# A nanobody against bacterial GDP-mannose pyrophosphatase

The surface that this nanobody covers on bacterial GDP-mannose pyrophosphatase is a stretch of helix flanked by loops rich in acidic residues. All structures and outcomes here come from a computer model, and none has been measured in an experiment.

Target sequence: MSRPEDDSLIPWTLQKRRVVAQTRIFALEEQQWTCPTDGARSGTFAVIDSPDWVNVFAITPDDELVLIEQFRFGIGAMSIEIPGGIVDDGEDPATTAARELLEETGFAGSEPISLGSISANAAILNNRVHTYVITDAQRTSAQALDEHEQIRVMCVPLSRAREMIASGQIHHSIVVAAFTLLDQWRAGIK

Starting binder: QVQLVESGGGVVQAGGSLRLSCAASGSIANAKMIAWYRQAPGNVRRLVAAIVVRKDLINYEDSVRGRFTISRDNAENTVSLQMNSLKPEDTAIYYCNVAQGKGSGSPGYTSWGQGTQVTVSS

The two are predicted to dock like this:
């Protein structure tokens, strides 16, 4: 009467969601999920409901990368990153990439070219990070920062940016992961 | 989704002027970014001029600053590009681009026009 053991994973089913706390940029939820292979088993899991994010590789005609440095409250420290931001409700991520690049750095170039997307943190966040490249990037205006933003702009050769990853100067996980997408695109794989 | 139709392109002598217009099929009052891109033969489409609406930021490519003026008219739902002192290197297809914020039940999107040819003869 027994069947061969099947150890394939089956996705759990979402049953209900409850907002525990709401901030201006995300909601903390408790979500109730049920295991379909054991219908009596259920669990409550914390999930951060967040808008999608973007980041952008702005590459100059001289093959330099536009980087930013800013204070990140999450780690209580300065972080060297590529430009990016939150995708506003209803905004196309490609437009967000071009807009954030202009606002944060004053750089503009080609139309944004999608490099794909990744999960921000599959364990607790339900959003995607969309990565773009903008080629032929040049500074064409001043920065247009929010009142309490302080963002320093620097251009480095692409090889230098990779050294900064290797040394840990660039340590934001999403930025580090995005370089894999950039590498694939430059190699003609994407 | 808003449909965009460009007009005002054509052939003009170097030093001349053209005004490009982009008519939107719906309201652009809540646009987040309004832009003109251009594409010369064999090149990628690149940003020429942009309005980042919330920041009141107007950006121009270096080669056109002082010669081109981007504007919008929310009442007429139009975007314009006044192009003065035209040079042969301004020859390109010009595209209107409007990024819409959220509206009546639609996800965000960006709209592109079909393009209008500008040819500057020496």
């Amino acid at each position: 009467m027994s069947r061969p053991e099947d150890d394939s994973l089956i996705p759990w089913t979402l049953q209900k969601r409850r907002v525990v706390a709401q901030t201006r940029i995300f909601a903390l939820e408790e979500q109730q999920w049920t295991c379909p292979t054991d219908g009596a088993r259920s669990g409550t899991f914390a999930v951060i409901d967040s808008p999608d994010w973007v980041n952008v590789f702005a590459i100059t005609p001289d093959d330099e990368l536009v980087l930013i440095e800013q204070f990140r409250f999450g780690i209580g420290a300065m972080s060297i990153e590529i430009p990016g931001g939150i995708v506003d409700d209803g905004e196309d991520p490609a437009t967000t990439a071009a807009r954030e690049l202009l606002e944060e750095t004053g750089f503009a170039g080609s139309e944004p070219i999608s490099l794909g997307s990744i999960s921000a943190n599959a364990a607790i966040l339900n959003n995607r990070v969309h990565t773009y490249v903008i080629t032929d990037a040049q500074r064409t205006s001043a920065q247009a920062l929010d009142e309490h933003e302080q963002i320093r702009v620097m251009c480095v050769p692409l090889s230098r940016a990779r050294e900064m990853i290797a040394s840990g100067q660039i340590h934001h996980s999403i930025v580090v992961a995005a370089f894999t997408l950039l590498d694939q695109w430059r190699a003609g794989i994407k | 989704q808003v449909q965009l139709v460009e007009s005002g392109g054509g052939v003009v002598q170097a030093g001349g002027s053209l005004r490009l217009s982009c008519a939107a099929s719906g309201s652009i009052a809540n646009a987040k970014m309004i832009a003109w891109y251009r594409q010369a033969p064999g090149n990628v489409r690149r940003l020429v001029a942009a309005i980042v609406v919330r920041k009141d930021l107007i950006n121009y490519e270096d080669s056109v600053r002082g010669r081109f003026t981007i504007s919008r008219d929310n009442a007429e739902n139009t975007v314009s590009l006044q192009m003065n002192s035209l040079k042969p290197e301004d020859t390109a297809i010009y595209y209107c681009n409007v990024a819409q914020g959220k509206g009546s039940g639609s996800p965000g999107y960006t709209s592109w026009g079909q393009g209008t040819q500008v040819t500057v003869s020496s």

Residues are numbered sequentially along each chain, not by an antibody scheme. The target's helix presents Thr95, Ala98, Arg99, Leu102 and Glu103, with Asp88, Asp89, Glu111 and Asp146 in nearby loops. Each variant makes one edit to the binder and is compared with the baseline, the best design so far.

## CDR2 beside the helix

What happens with L57H in CDR2?

Prediction: It ranks far worse. The binder's Leu57 rests against the target's Leu102 and Ala144, whereas the histidine variant cannot be placed reliably. A polar ring may suit this greasy patch poorly.

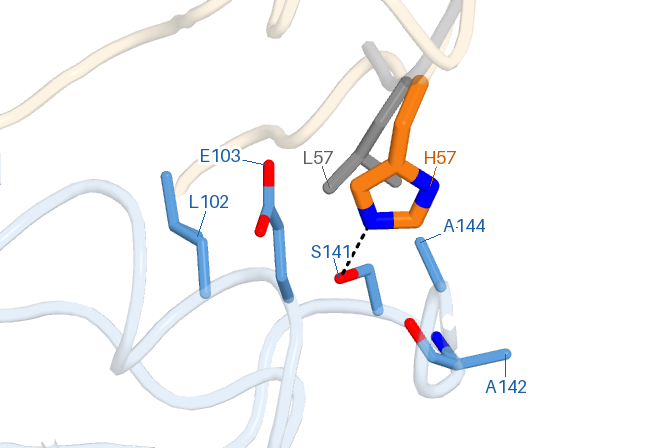
L57H near the target's Leu102 and Ala144, with the old side chain gray, the new one orange and target residues blue. Here and below, any dashes link polar atoms that lie close in one sampled model; the discussion ignores those that don't recur across predictions.

## CDR3 at the acidic loop

How does K102H fare?

Prediction: The calculation strongly disfavors it. The binder's Lys102 lies against the target's Asp89, and their backbones share a hydrogen bond. With histidine the model finds no dependable binding arrangement, perhaps because the ring fits awkwardly here.

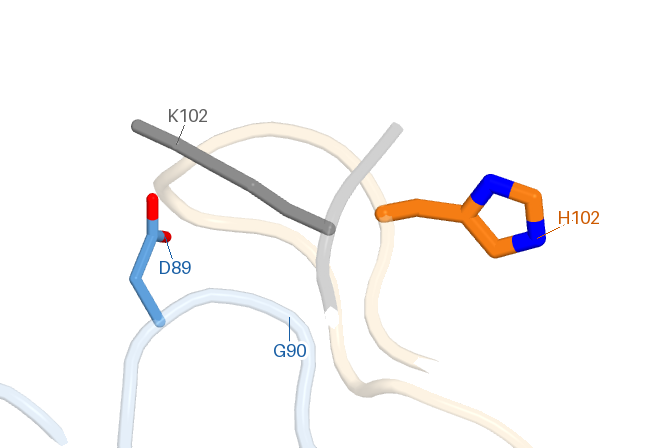
K102H beside the target's Asp89 and Gly90.

What does T110I do?

Prediction: The ranking is about the same, so threonine stays. Isoleucine keeps the contact with the target's Asp92 but lacks the hydroxyl that bonds to Thr95. Gains elsewhere, including the binder's Met33 meeting that same Thr95, may offset the loss.

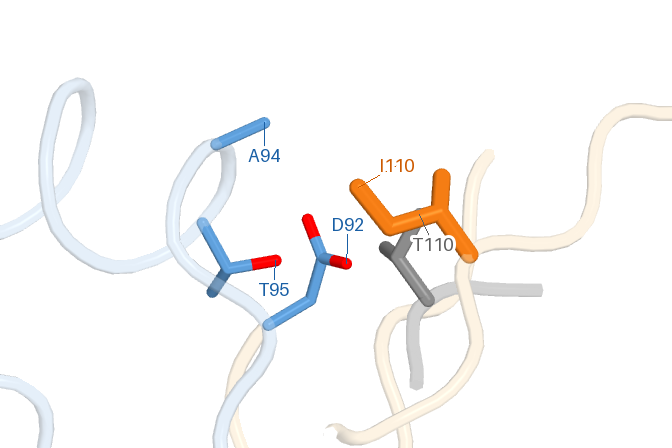
T110I with the target's Asp92, Ala94 and Thr95.

What comes of A99G?

Prediction: This variant ranks far better and becomes the baseline. Alanine presses against the target's Thr95, while glycine only grazes it, and the binder's Arg46 gains contact with the target's Gly109. Removing the methyl group may relieve crowding or free the backbone to settle against the helix.

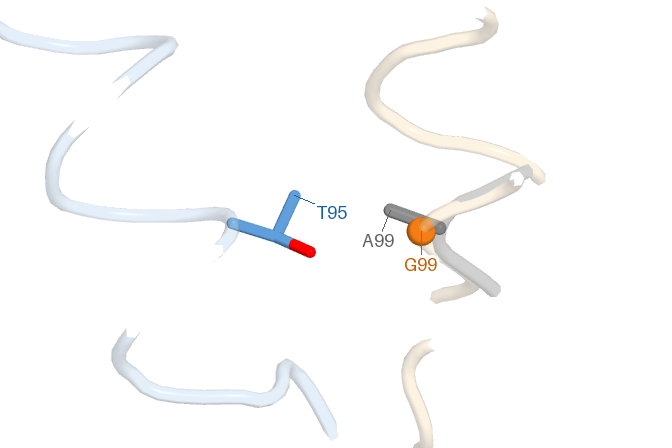
A99G facing the target's Thr95.

## Around the helix

How does A50S in CDR2 compare?

Prediction: It ranks worse and is dropped. Both side chains only brush the target's Leu102, and the binder's Arg46 loses its contact with the target's Gly109. A hydroxyl may be unwelcome beside leucine, though the contacts say little.

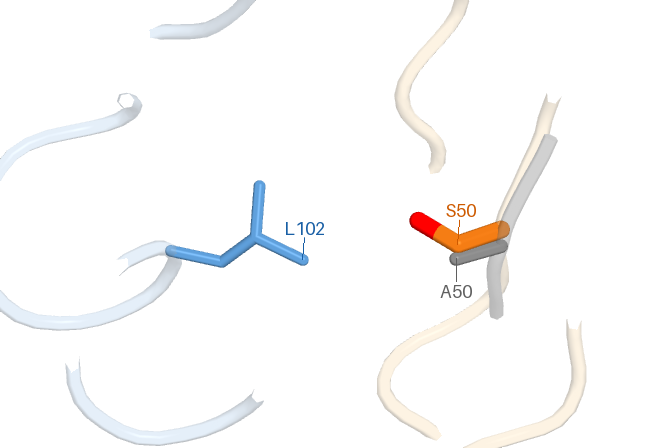
A50S near the target's Leu102.

Where does Q100M in CDR3 land?

Prediction: The calculation favors it, and it joins the baseline. Glutamine skims the target's Gly90 and Glu91, and methionine skims only Glu91. The binder's Met33 also loses contact with the target's Leu102, so the contacts do not explain the gain.

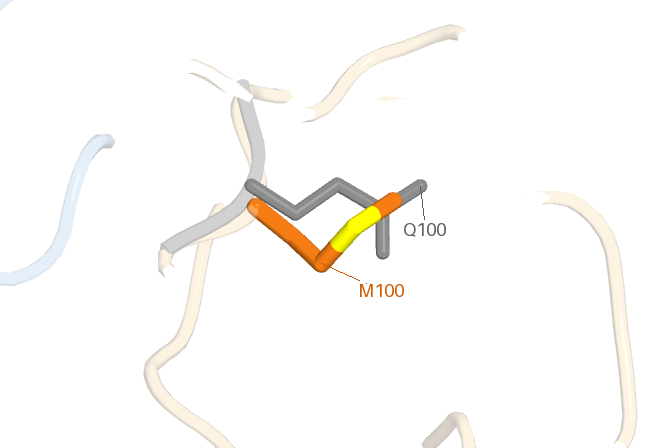
Q100M, with no target residue close enough to be drawn.

What is the effect of N59Y in CDR2?

Prediction: It ranks better and is carried forward. Asparagine touches the target's Leu102 and hydrogen-bonds to Thr140 and Ser141, while tyrosine keeps only the Leu102 contact. Its ring may cover that nonpolar side chain well enough to outweigh the lost bonds.

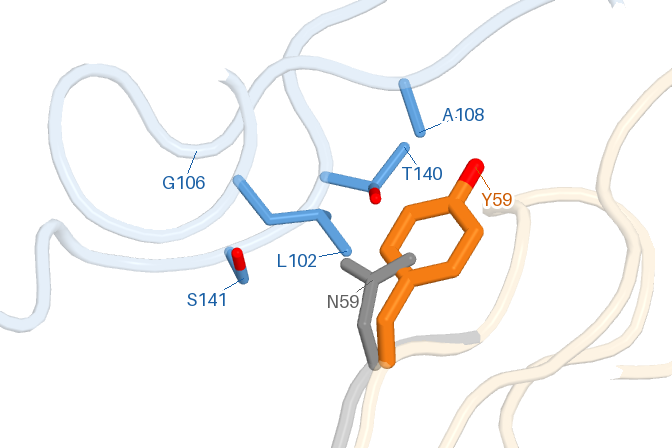
N59Y among the target's Leu102, Thr140 and Ser141.

## CDR2 and CDR3 along the loops

Does R54K change the ranking?

Prediction: It ranks about level, and arginine stays. The binder's Arg54 forms salt bridges with the target's Asp88, Glu103 and Asp146, though it also sits near the like-charged Arg99. Lysine makes no lasting contact, so a positive charge in this acidic neighborhood may be enough.

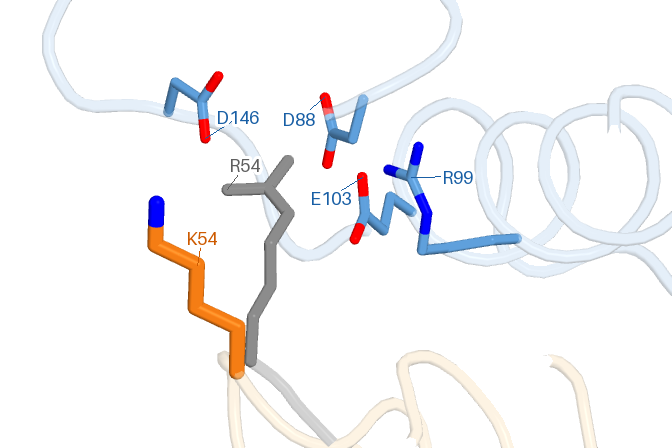
R54K with the target's Asp88, Arg99, Glu103 and Asp146.

What about K102S?

Prediction: The calculation has no real preference, so lysine remains. In the current baseline, the binder's Lys102 forms a salt bridge with the target's Asp89 and a backbone hydrogen bond with Gly90. Serine gives up the bridge but keeps the backbone bond. The charge seems dispensable, which suggests that histidine's trouble lies in its shape.

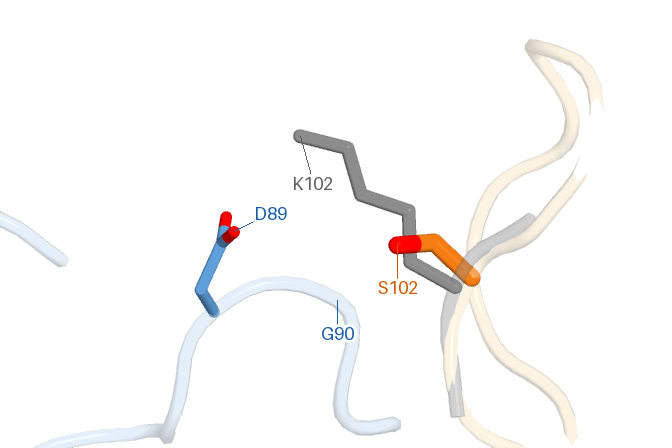
K102S beside the target's Asp89 and Gly90.

How does P107K turn out?

Prediction: The ranking hardly moves, and the edit is not kept. Proline and lysine alike make only glancing contact with the target's Gly90, so the added charge finds no partner.

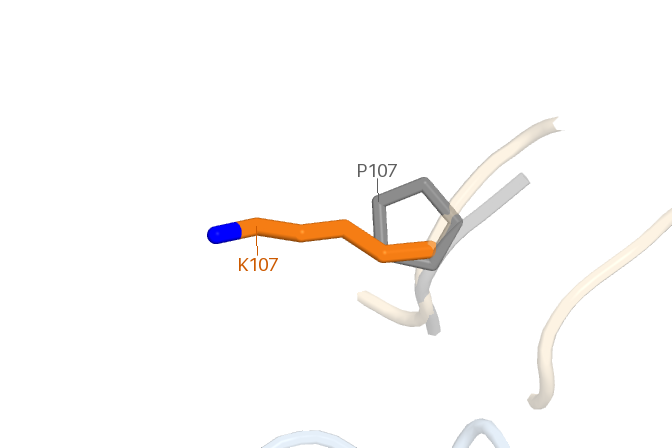
P107K, with no target residue near enough to appear.

What follows from Y59T?

Prediction: It ranks about even with the baseline, which keeps tyrosine. Threonine still touches the target's Leu102 and adds hydrogen bonds to Thr140. Its methyl group and hydroxyl together may accomplish what the larger ring does.

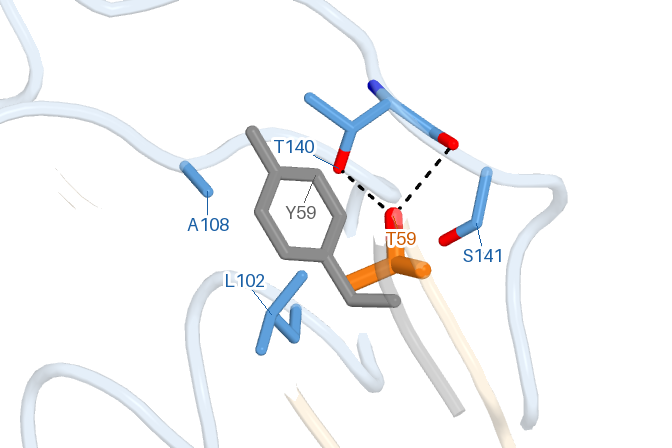
Y59T among the target's Leu102, Ala108 and Thr140.

## CDR2 at Glu103 and Asp146

What does K55S do?

Prediction: The ranking is essentially unchanged, and lysine stays. The binder's Lys55 lies along the target's Glu103, forms salt bridges with it and Asp146, and hydrogen-bonds to the Ala144 backbone. Serine retains just a hydrogen bond to Glu103. The binder's Arg54 meanwhile trades the target's Asp146 for Glu100, which may help compensate.

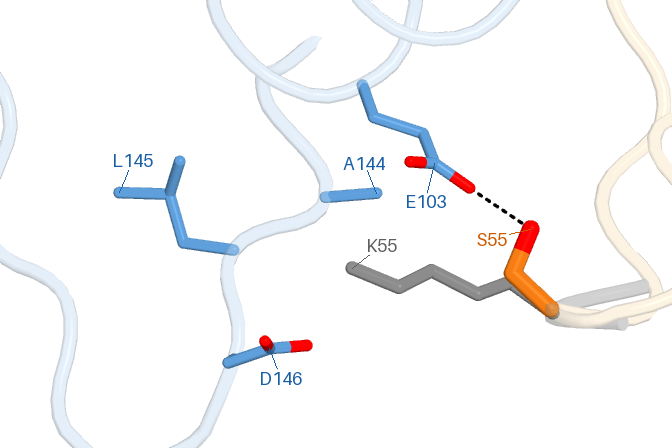
K55S with the target's Glu103, Ala144 and Asp146.

How does K55Y compare?

Prediction: It ranks far worse. Lysine's bonds to the target's Glu103, Ala144 and Asp146 give way to a complex that the model cannot settle on. Since serine is tolerated, lost charge alone is an unlikely cause, and the bulky ring may not fit.

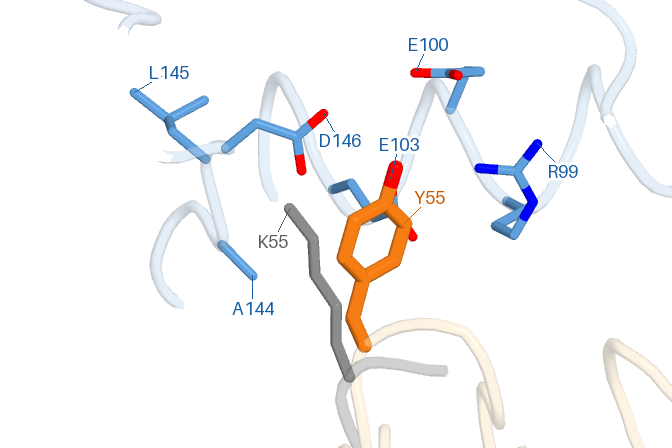
K55Y laid onto the baseline's pose, near the target's Glu103, Ala144 and Asp146.

What happens with R54L?

Prediction: The calculation disfavors it. Arginine's salt bridges to the target's Asp88, Glu103 and Asp146 vanish, and leucine holds no consistent contact. Lysine also lacks those bridges yet ranks level, so the positive charge itself probably matters.

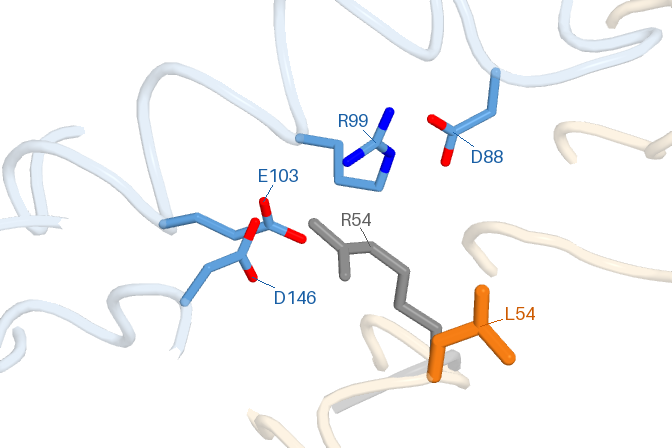
R54L with the target's Asp88, Arg99, Glu103 and Asp146.

Where does K55L land?

Prediction: This variant ranks far worse. Leucine cannot reproduce lysine's bonds to the target's Glu103, Ala144 and Asp146, and no trustworthy placement emerges. A greasy group likely sits badly among carboxylates that need water or polar partners.

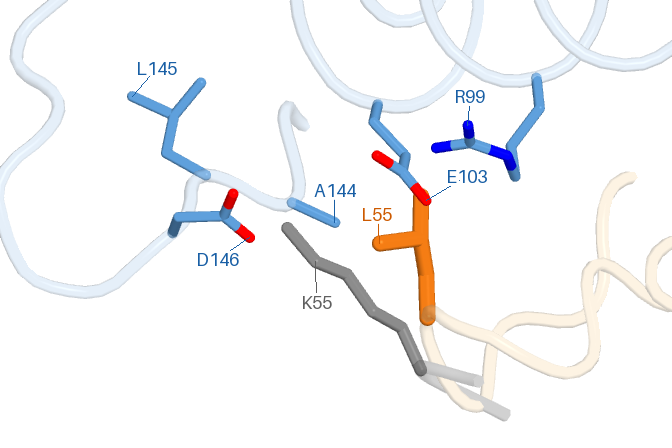
K55L laid onto the baseline's pose, near the target's Glu103, Ala144 and Asp146.

How does K55T fare?

Prediction: It ranks worse. Threonine loses lysine's bonds and scarcely reaches the target's Glu103, while the binder's Arg54 loses its bridge to the target's Asp146. Branching may keep the hydroxyl from making the bond that serine makes.

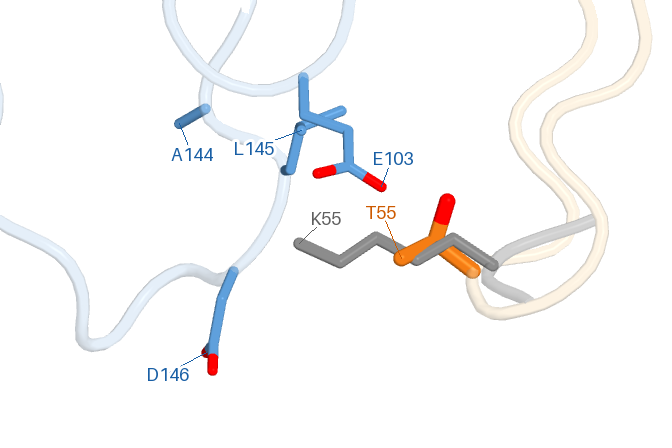
K55T beside the target's Glu103, Ala144 and Asp146.

What comes of K55R?

Prediction: It ranks about the same, and the baseline stands. Arginine preserves the salt bridges to the target's Glu103 and Asp146 and the hydrogen bond to the Ala144 backbone. Another long, positive side chain appears to do lysine's job.

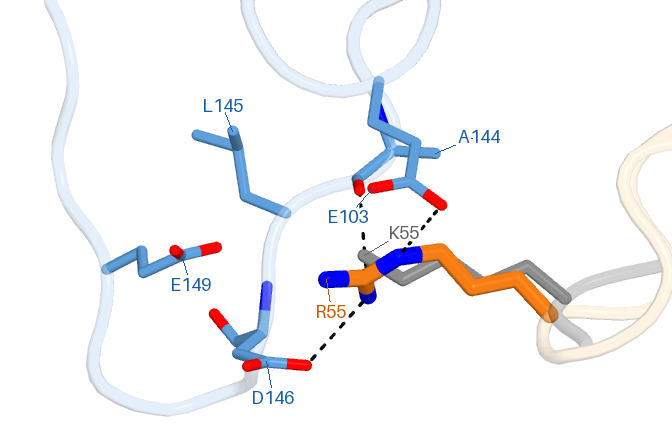
K55R with the target's Glu103, Ala144, Asp146 and Glu149.

## What the target wants

The best design carries A99G, Q100M and N59Y. It ranks far better than the start, and the model is confident in its predicted interface.

Final binder: QVQLVESGGGVVQAGGSLRLSCAASGSIANAKMIAWYRQAPGNVRRLVAAIVVRKDLIYYEDSVRGRFTISRDNAENTVSLQMNSLKPEDTAIYYCNVGMGKGSGSPGYTSWGQGTQVTVSS

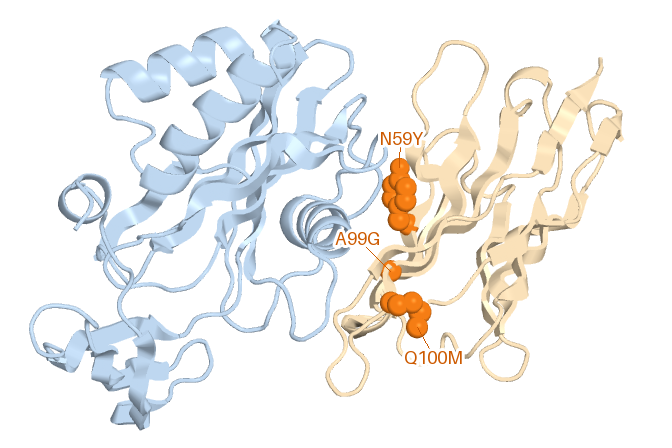
The final complex, with the target pale blue, the binder pale orange and the side chains that differ from the start as orange spheres.

Part of the modelled interface rests on unedited residues. The binder's Met33 and Val52 cover the helix, while its framework residues Arg45 and Leu47 make backbone hydrogen bonds with the target's Glu111 and Gly109, respectively.

In CDR2, the predictions favor a positive charge at binder position 54 and lysine or arginine at 55, facing the target's Glu103 and Asp146. Serine is tolerated at 55. Around the target's Leu102, they favor some nonpolar surface: alanine at 50, leucine at 57, and tyrosine or threonine at 59.

In CDR3, the calculation prefers glycine at 99, opposite the target's Thr95, and methionine at 100 for reasons that remain unclear. Position 102 bonds to the acidic loop through its backbone and accepts lysine or serine.

The predictions argue most strongly against histidine at 57 or 102 and tyrosine or leucine at 55, and also against threonine at 55, leucine at 54 and serine at 50.